# Designing a Minibinder Against a GNAT-Family Acetyltransferase

The target is an acetyltransferase of the GNAT family, from Eubacteriales.

Target sequence: MRPVRHEDEPFIFSIFIGSRPDLEWISGINKDVKDSLISQQFRCEQEQMLREYPEGDFRIILLDGEPVGRLCVHRGMDVFRIINISLLHEYRGRGIGGKLIAGIQEEAREAGKRVSLQVAWYNSATRALYEKMGFVVIEDAGVCCEMQWTSL

Starting binder, a 94-residue minibinder: SSDFLSELEKEFGPEYKHQIELARKIYNAIRRRVDDPDAEEAVREILKDYVLGFPSVLRMLKELARELKPYLSEEEFFELMREFREIVEEQMSQ

Structure prediction before any mutation:
């Protein structure tokens, strides 16, 4: 992995488009309007993430030197927050995400800290993976769940 | 109200029809369960931001959930969240 750079924005945008089922449903509108809305949503979400986590660690995931995803973590005093983990579509389902999350869990264990994350209601496979990795739901917010992992 | 939704259509025009249709369905679901001026104000601001393209659908729904939870029993809250999910899923199938 390497730190995100400004020139990575087109790559990060491509992940954003491919990781959002709500963007695929926008049909029946003018392409230029759709592209503008998607771009605005992207900028808003990146700005909000940076505002919420100004000390966040944002990295590009590399496989054999090639960008394949992004990992965003805030290493807080009590809890490590997995802000976002996303992979290009063709790299999903290969265990890459699980290895990265296990790495964060080990780092948190060594620091005596918990790990937290959020899962949208439509990501049932992702939620099942986190449950297998020892995350438990600590709050159900109806459209998403807060999950937490603690080392024993 | 229909007046709020009509105002959105006038302000943003027909090219925002998809966002406004979703916002209308969400707004109506809320209005069937919550009748409070402070809640109404917060909901309108969140939906207007969504129509302008600032938050994603999921972020809009999370903000609505946070603002509305104090106005609803636990049962009413989760019924509204289920309706939100159904509205979004139905729109995705179109």

The structures and the outcomes described here are both computed; no binding has been measured.

## Helix one, the loop and the helix-three face

What is the expected binding outcome of Gln19Leu + Phe54Met? Probably unchanged binding, so the starting design stays the baseline. Gln19, on the binder's first helix, packs against target Leu37, and Leu19 does the same. Phe54, in the loop before helix three, rests on target Gln40 and Cys44; Met54 keeps only Cys44. Perhaps one greasy side chain replacing another changes too little here to matter.

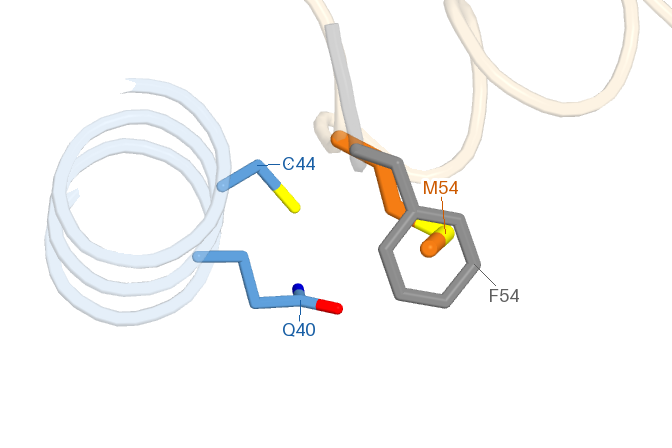
Close-up of Phe54Met on the binder, with the old side chain in gray, the new one in orange, and target residues Gln40 and Cys44 in blue. Dashes in these pictures mark polar contacts in a single prediction; only those that persist from model to model count as bonds in the text.

Is binding gained or reduced with Glu15Val + Lys62Tyr + Phe77Tyr? Gained, the model predicts, and all three mutations enter the baseline. On helix one, Glu15 sits against target Val33, while Val15 moves to target Ile29. On helix three, Lys62 hydrogen-bonds to target Gln118 and packs on Cys144; Tyr62 gives up that bond but covers target Ala141 and Cys144. On helix four, Phe77 hardly meets target Ala141, whereas Tyr77 packs on it and its side chain hydrogen-bonds to that residue's backbone. Unmutated Phe54 shifts too, now reaching target Ile26 and Leu37. A likely reason is that the tyrosines pair aromatic surface with a polar hydroxyl, but the three mutations arrive together and cannot be ranked.

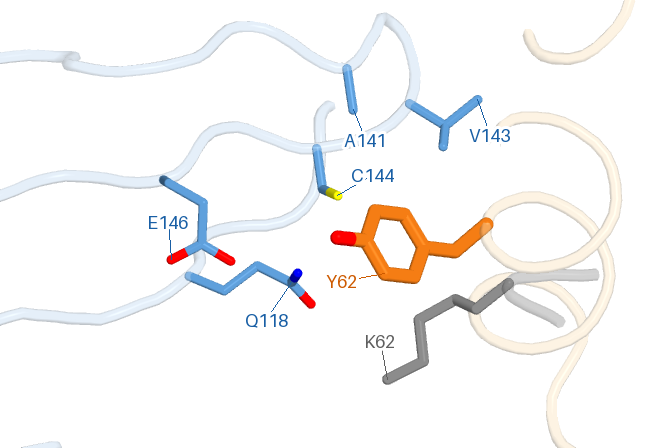
Close-up of Lys62Tyr on the binder, with target residues Gln118, Ala141, Val143, Cys144 and Glu146.

## Around target Trp25

What is the expected affinity change for the Tyr50Phe + Val88Ile + Gln91His variant? A decrease, so the baseline stands. Two of the new side chains lose their hold on target Trp25: Tyr50, on helix two, has only a slight contact there and Phe50 has none, while Gln91, on helix four, packs on it and His91 does not. Ile88 keeps target Trp121 and adds Trp25. Contacts by Val15 and Phe54 also disappear. The lost packing may outweigh what Ile88 adds, though no single mutation can be blamed.

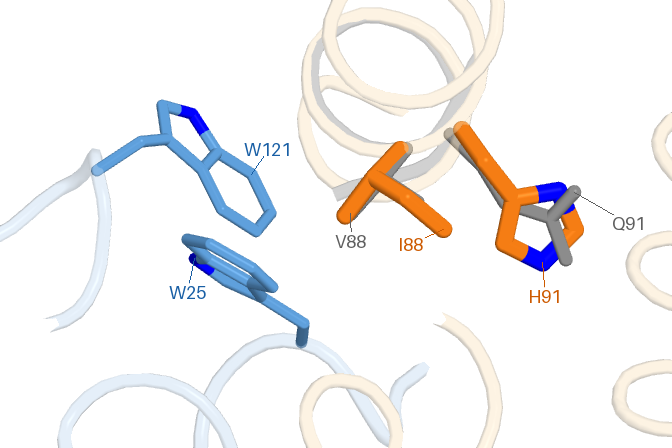
Close-up of Val88Ile and Gln91His, with the old binder laid onto the new pose, beside target residues Trp25 and Trp121.

What is the expected binding outcome of His18Lys + Gln91Met? Probably improved binding, and both mutations join the baseline. Position 18 is on helix one and position 91 on helix four, and both the old and new side chains pack on target Trp25. Around them, Val15 gains a backbone-to-backbone hydrogen bond with target Ser27, Tyr16 reaches target Ile26, and Gln19 reaches Trp25; Phe54 loses a backbone hydrogen bond to target Gln41. Met91 plausibly helps because a flexible, nonpolar chain suits an aromatic ring, but Lys18 may share the credit.

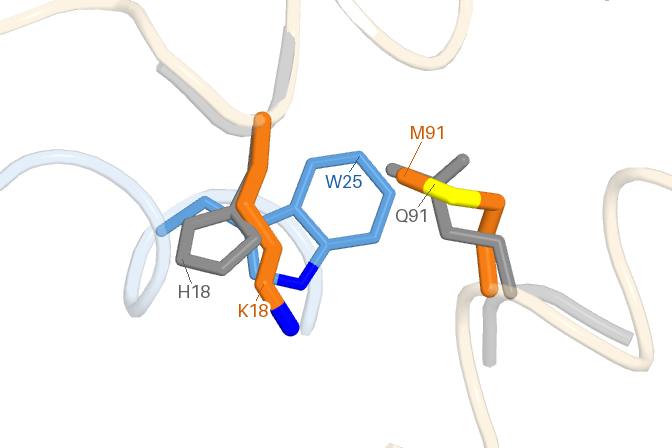
Close-up of His18Lys and Gln91Met on the binder, with target residue Trp25.

## Helices three and four near target Trp121

Is binding gained or reduced with Pro14Gly + Leu64Ile + Glu89Asp? Neither; the prediction is unchanged, and the baseline keeps its residues. Pro14, on helix one, only grazes target Ser27, and Gly14 does little more. Leu64, on helix three, has no lasting contact with the target in either form. Glu89, on helix four, hydrogen-bonds to target Trp121, and Asp89 does too. Asp carries the same charge on a shorter chain, which may be why the swap is tolerated.

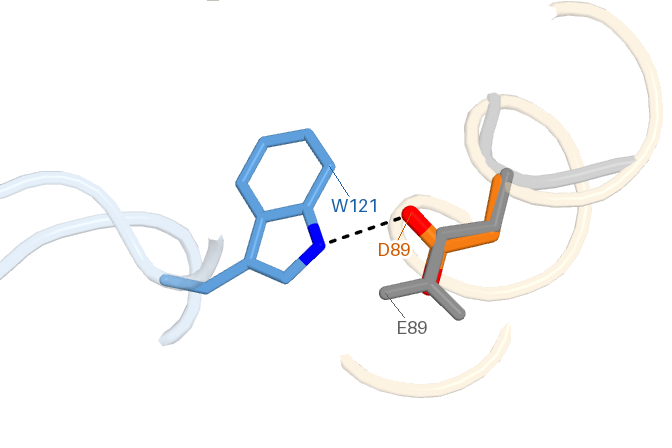
Close-up of Glu89Asp on the binder, with target residue Trp121.

What is the expected affinity change for the Leu58Asp + Met92Leu variant? A decrease, and the baseline is kept. Leu58, on helix three, packs on target Ala120, Trp121 and Val143. Asp58 leaves all three and instead hydrogen-bonds to and packs on target Tyr122. Leu92, on helix four, holds target Trp25 but loses Asp22. A charged side chain is probably a poor replacement in a largely nonpolar pocket, though Met92Leu could contribute.

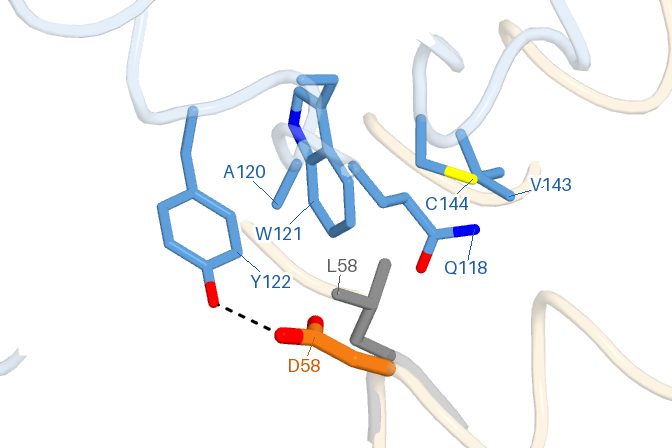
Close-up of Leu58Asp on the binder, with target residues Gln118, Ala120, Trp121, Tyr122, Val143 and Cys144.

What is the expected binding outcome of Arg66Lys + Glu89Asp? Probably unchanged binding, so the baseline remains as it is. Position 66, on helix three, has no lasting target contact as Arg or as Lys. On helix four, Asp89 again preserves the hydrogen bond to target Trp121. Both mutations conserve charge, which fits the flat result.

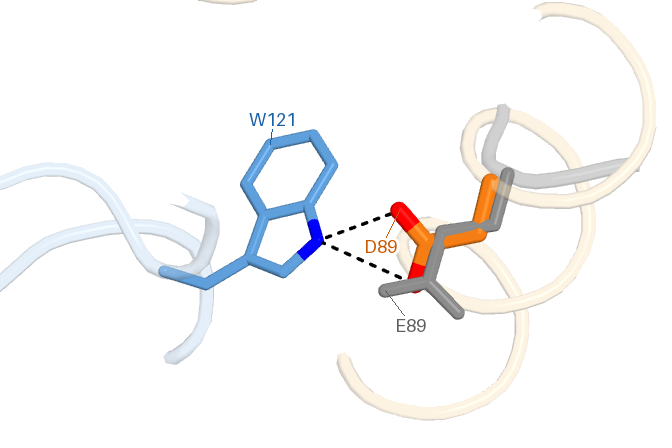
Close-up of Glu89Asp on the binder, made alongside Arg66Lys, with target residue Trp121.

Is binding gained or reduced with Leu58Asp + Lys69Arg? Reduced, by the model's estimate, and neither mutation is carried forward. Asp58 once more trades target Ala120, Trp121 and Val143 for Tyr122, and neighbouring Tyr62 loses its packing on target Ala141. Lys69, further along helix three, touches nothing steadily; Arg69 makes only faint contact with target Asp140 and Ala141. Since Leu58Asp has now appeared with two different partners and the same result, it is the likelier cause, though it has not been tried alone.

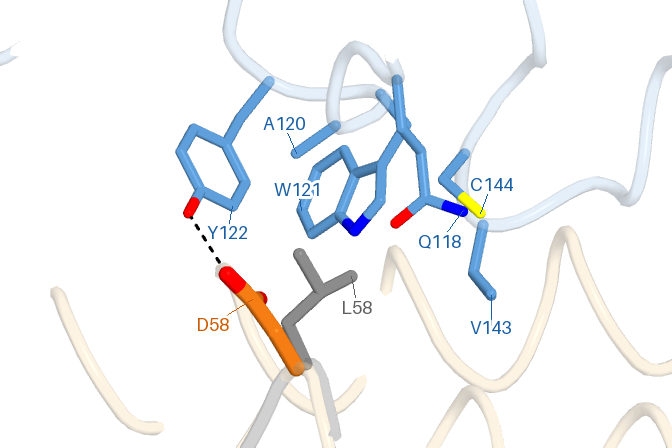
Close-up of Leu58Asp on the binder, made alongside Lys69Arg, with target residues Gln118, Ala120, Trp121, Tyr122, Val143 and Cys144.

## The loop, the core of helix three and the length of helix four

What is the expected affinity change for the Phe54Thr + Leu61Gln + Met91Trp variant? A large decrease, and the baseline holds. In the baseline, the loop's Phe54 packs on target Leu23, Ile26, Leu37 and Gln41, Leu61 on helix three packs on target Trp121 and Val143, and Met91 packs on Trp25. For the variant, the model settles on no trustworthy arrangement, so there are no new contacts to read. Two nonpolar anchors become polar and a third becomes much bulkier; any of these could be responsible.

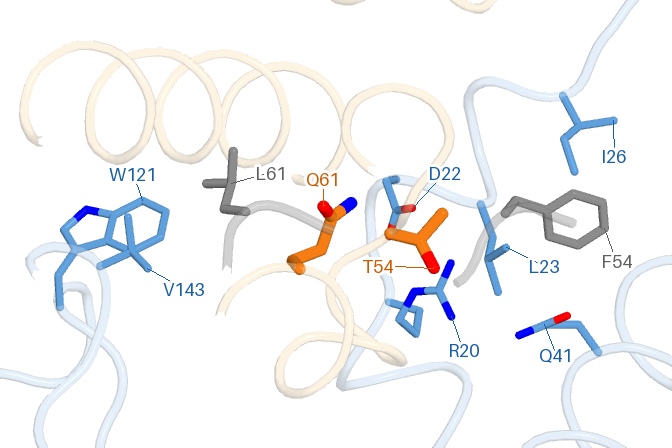
Close-up of Phe54Thr and Leu61Gln, with the variant laid onto the earlier design's pose, beside target residues Arg20, Asp22, Leu23, Ile26, Gln41, Trp121 and Val143.

What is the expected binding outcome of Arg59Tyr + Met81Ile + Arg85Asn? Probably much diminished binding, so the baseline is unchanged. Arg59, on helix three, grazes target Gln48, and Tyr59 misses it. On helix four, Ile81 keeps Met81's packing on target Gly142 and adds Val143. Arg85 packs on target Trp121 and its side chain hydrogen-bonds to the backbone of Gly142; Asn85 retains only the packing. The shorter Asn may fail to span the gap, but these contacts do not fully explain so large a drop.

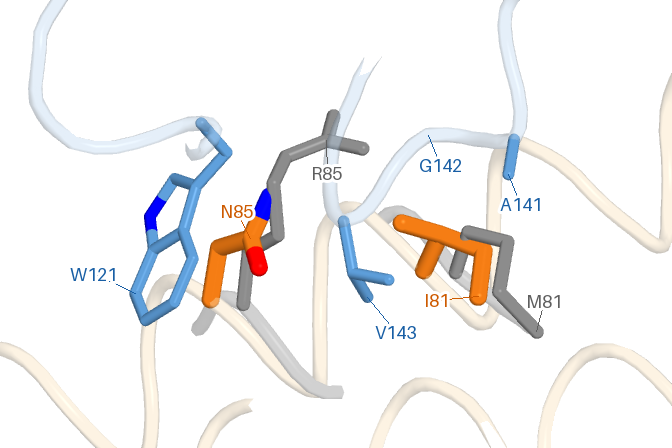
Close-up of Met81Ile and Arg85Asn on the binder, with target residues Trp121, Ala141, Gly142 and Val143.

Is binding gained or reduced with Lys18Tyr + Leu58Phe? Reduced, according to the prediction, and the baseline keeps Lys18 and Leu58. Tyr18 still packs on target Trp25, but Val15 nearby loses its backbone hydrogen bond with target Ser27. Phe58 stays on target Ala120 and Val143, adds Gln118 and Cys144, and gives up Trp121. Phe is nonpolar like Leu but larger, so its size may disturb the fit; Lys18Tyr remains a possible cause too.

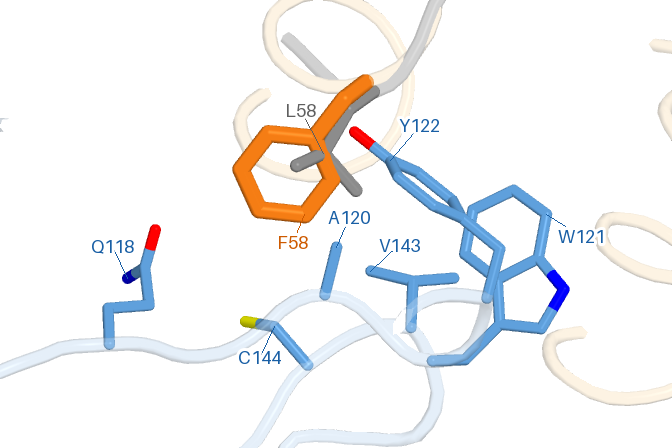
Close-up of Leu58Phe on the binder, with target residues Gln118, Ala120, Trp121, Tyr122, Val143 and Cys144.

What is the expected affinity change for the Pro55Ile + Leu64Ile variant? None to speak of, and the baseline stays put. In the loop, Pro55 makes a backbone hydrogen bond to target Arg20, while Ile55 only brushes that residue. Elsewhere, Gln19 and Tyr50 each gain a hydrogen bond to target Asp22. These gains may offset the loss. Position 64 faces no steady partner before or after.

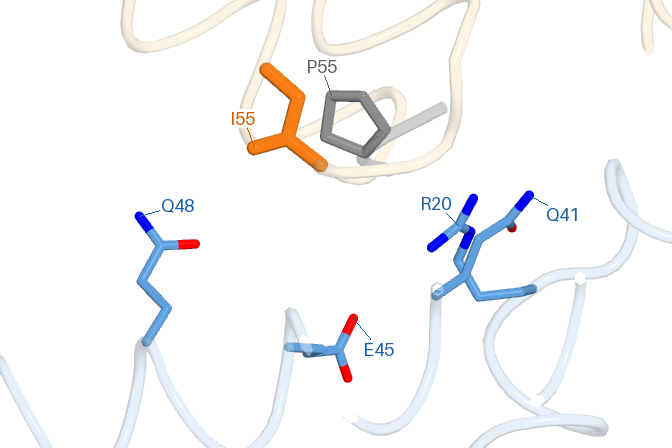
Close-up of Pro55Ile on the binder, with target residues Arg20, Gln41, Glu45 and Gln48.

## Helix four and the loop

What is the expected binding outcome of Tyr77Glu + Glu89Lys? Probably diminished binding, so neither mutation is kept. Tyr77 loses both its packing on target Ala141 and its side-chain hydrogen bond to that residue's backbone, and Glu77 replaces neither. Lys89 likewise drops the hydrogen bond to target Trp121. Phe78, between them, lets go of target Asp140 and Gly142. Reversing the charge at 89 plausibly costs that bond, but the round cannot divide the blame.

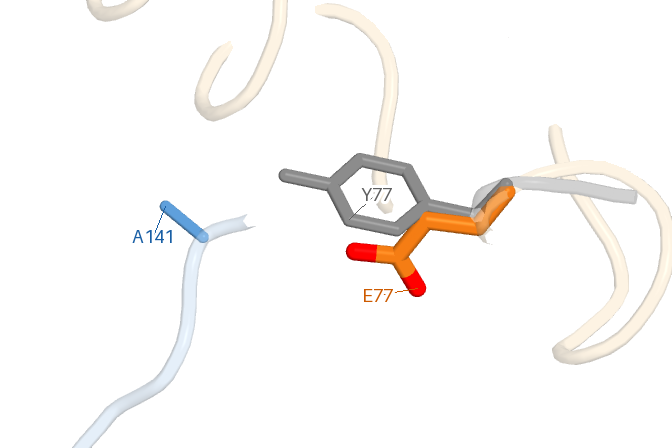
Close-up of Tyr77Glu on the binder, with target residue Ala141.

Is binding gained or reduced with Val88Ala + Glu89Asp? Neither; it is predicted to be unchanged, and the baseline stays. Ala88 still packs on target Trp121, as Val88 does, and Asp89 still hydrogen-bonds to it. A smaller nonpolar side chain seems to be enough at 88.

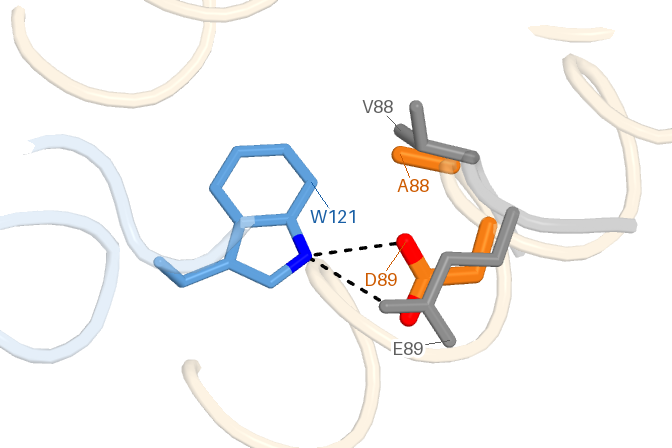
Close-up of Val88Ala and Glu89Asp on the binder, with target residue Trp121.

What is the expected affinity change for the Tyr50Ala + Gly53Gln + Phe54Tyr variant? A large decrease, and the baseline survives. Tyr50 and Gly53, on helix two, have only light contact with the target, at Asp22 and Trp25 and at Gln41 respectively. Phe54 does far more, with its broad packing and a backbone hydrogen bond to target Arg20. The model again finds no dependable placement, so the contacts cannot say why. Adding a hydroxyl to Phe54 or bulk at Gly53 might each disrupt the loop's fit.

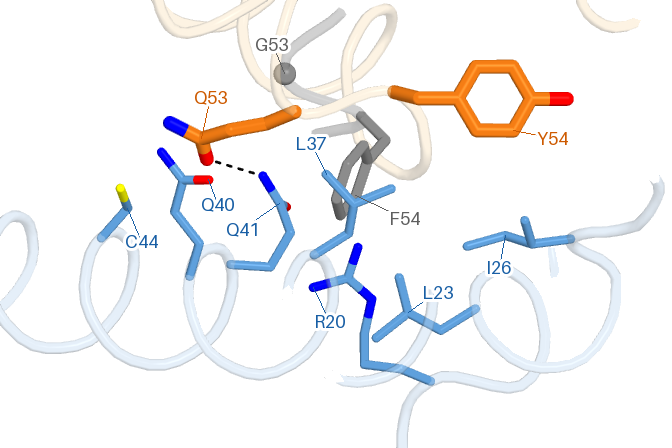
Close-up of Gly53Gln and Phe54Tyr on the binder, with target residues Arg20, Leu23, Ile26, Leu37, Gln40, Gln41 and Cys44.

The overall best is therefore the baseline that carries Glu15Val, His18Lys, Lys62Tyr, Phe77Tyr and Gln91Met, predicted to be far better than the starting design.

Final binder sequence: SSDFLSELEKEFGPVYKKQIELARKIYNAIRRRVDDPDAEEAVREILKDYVLGFPSVLRMLYELARELKPYLSEEEYFELMREFREIVEEMMSQ

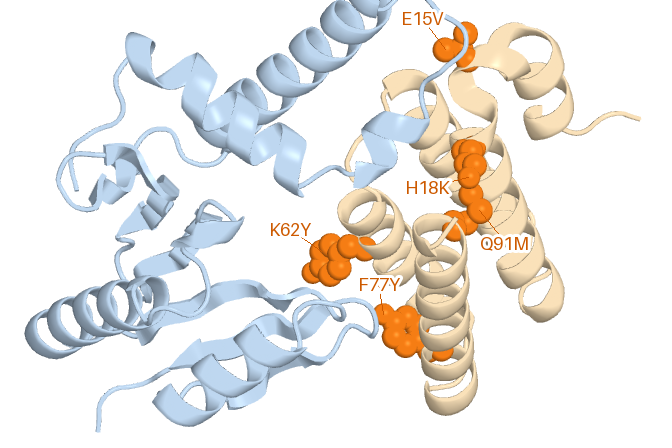
The whole final complex, with the target in pale blue, the binder in pale orange, and the side chains that differ from the start shown as orange spheres.

## What this target wants from a binder

The predictions favor a nonpolar core on helix three. Leu58 should stay medium-sized and uncharged: Asp fares worse in two pairings and Phe in one. Leu61 faces the same target Trp121 and Val143, and its one polar replacement belongs to a round that collapses.

In the loop, Phe54 looks valuable. Met is tolerated in the starting design, but Thr and Tyr both appear in large losses, always with partners.

Around target Trp25, Met91 is favored over Gln, His or Trp, and Lys18 sits well beside it, though their effects are never fully separated. Tyr62 and Tyr77 suit the strand residues Ala141 and Cys144, and a Glu at 77 is best avoided.

Along helix four, keep an acid at 89, where Asp serves as well as Glu, and keep Arg85 for its reach to Gly142. Position 88 accepts a small nonpolar residue. Positions 64 and 66 make no steady contact, and conservative swaps there change little.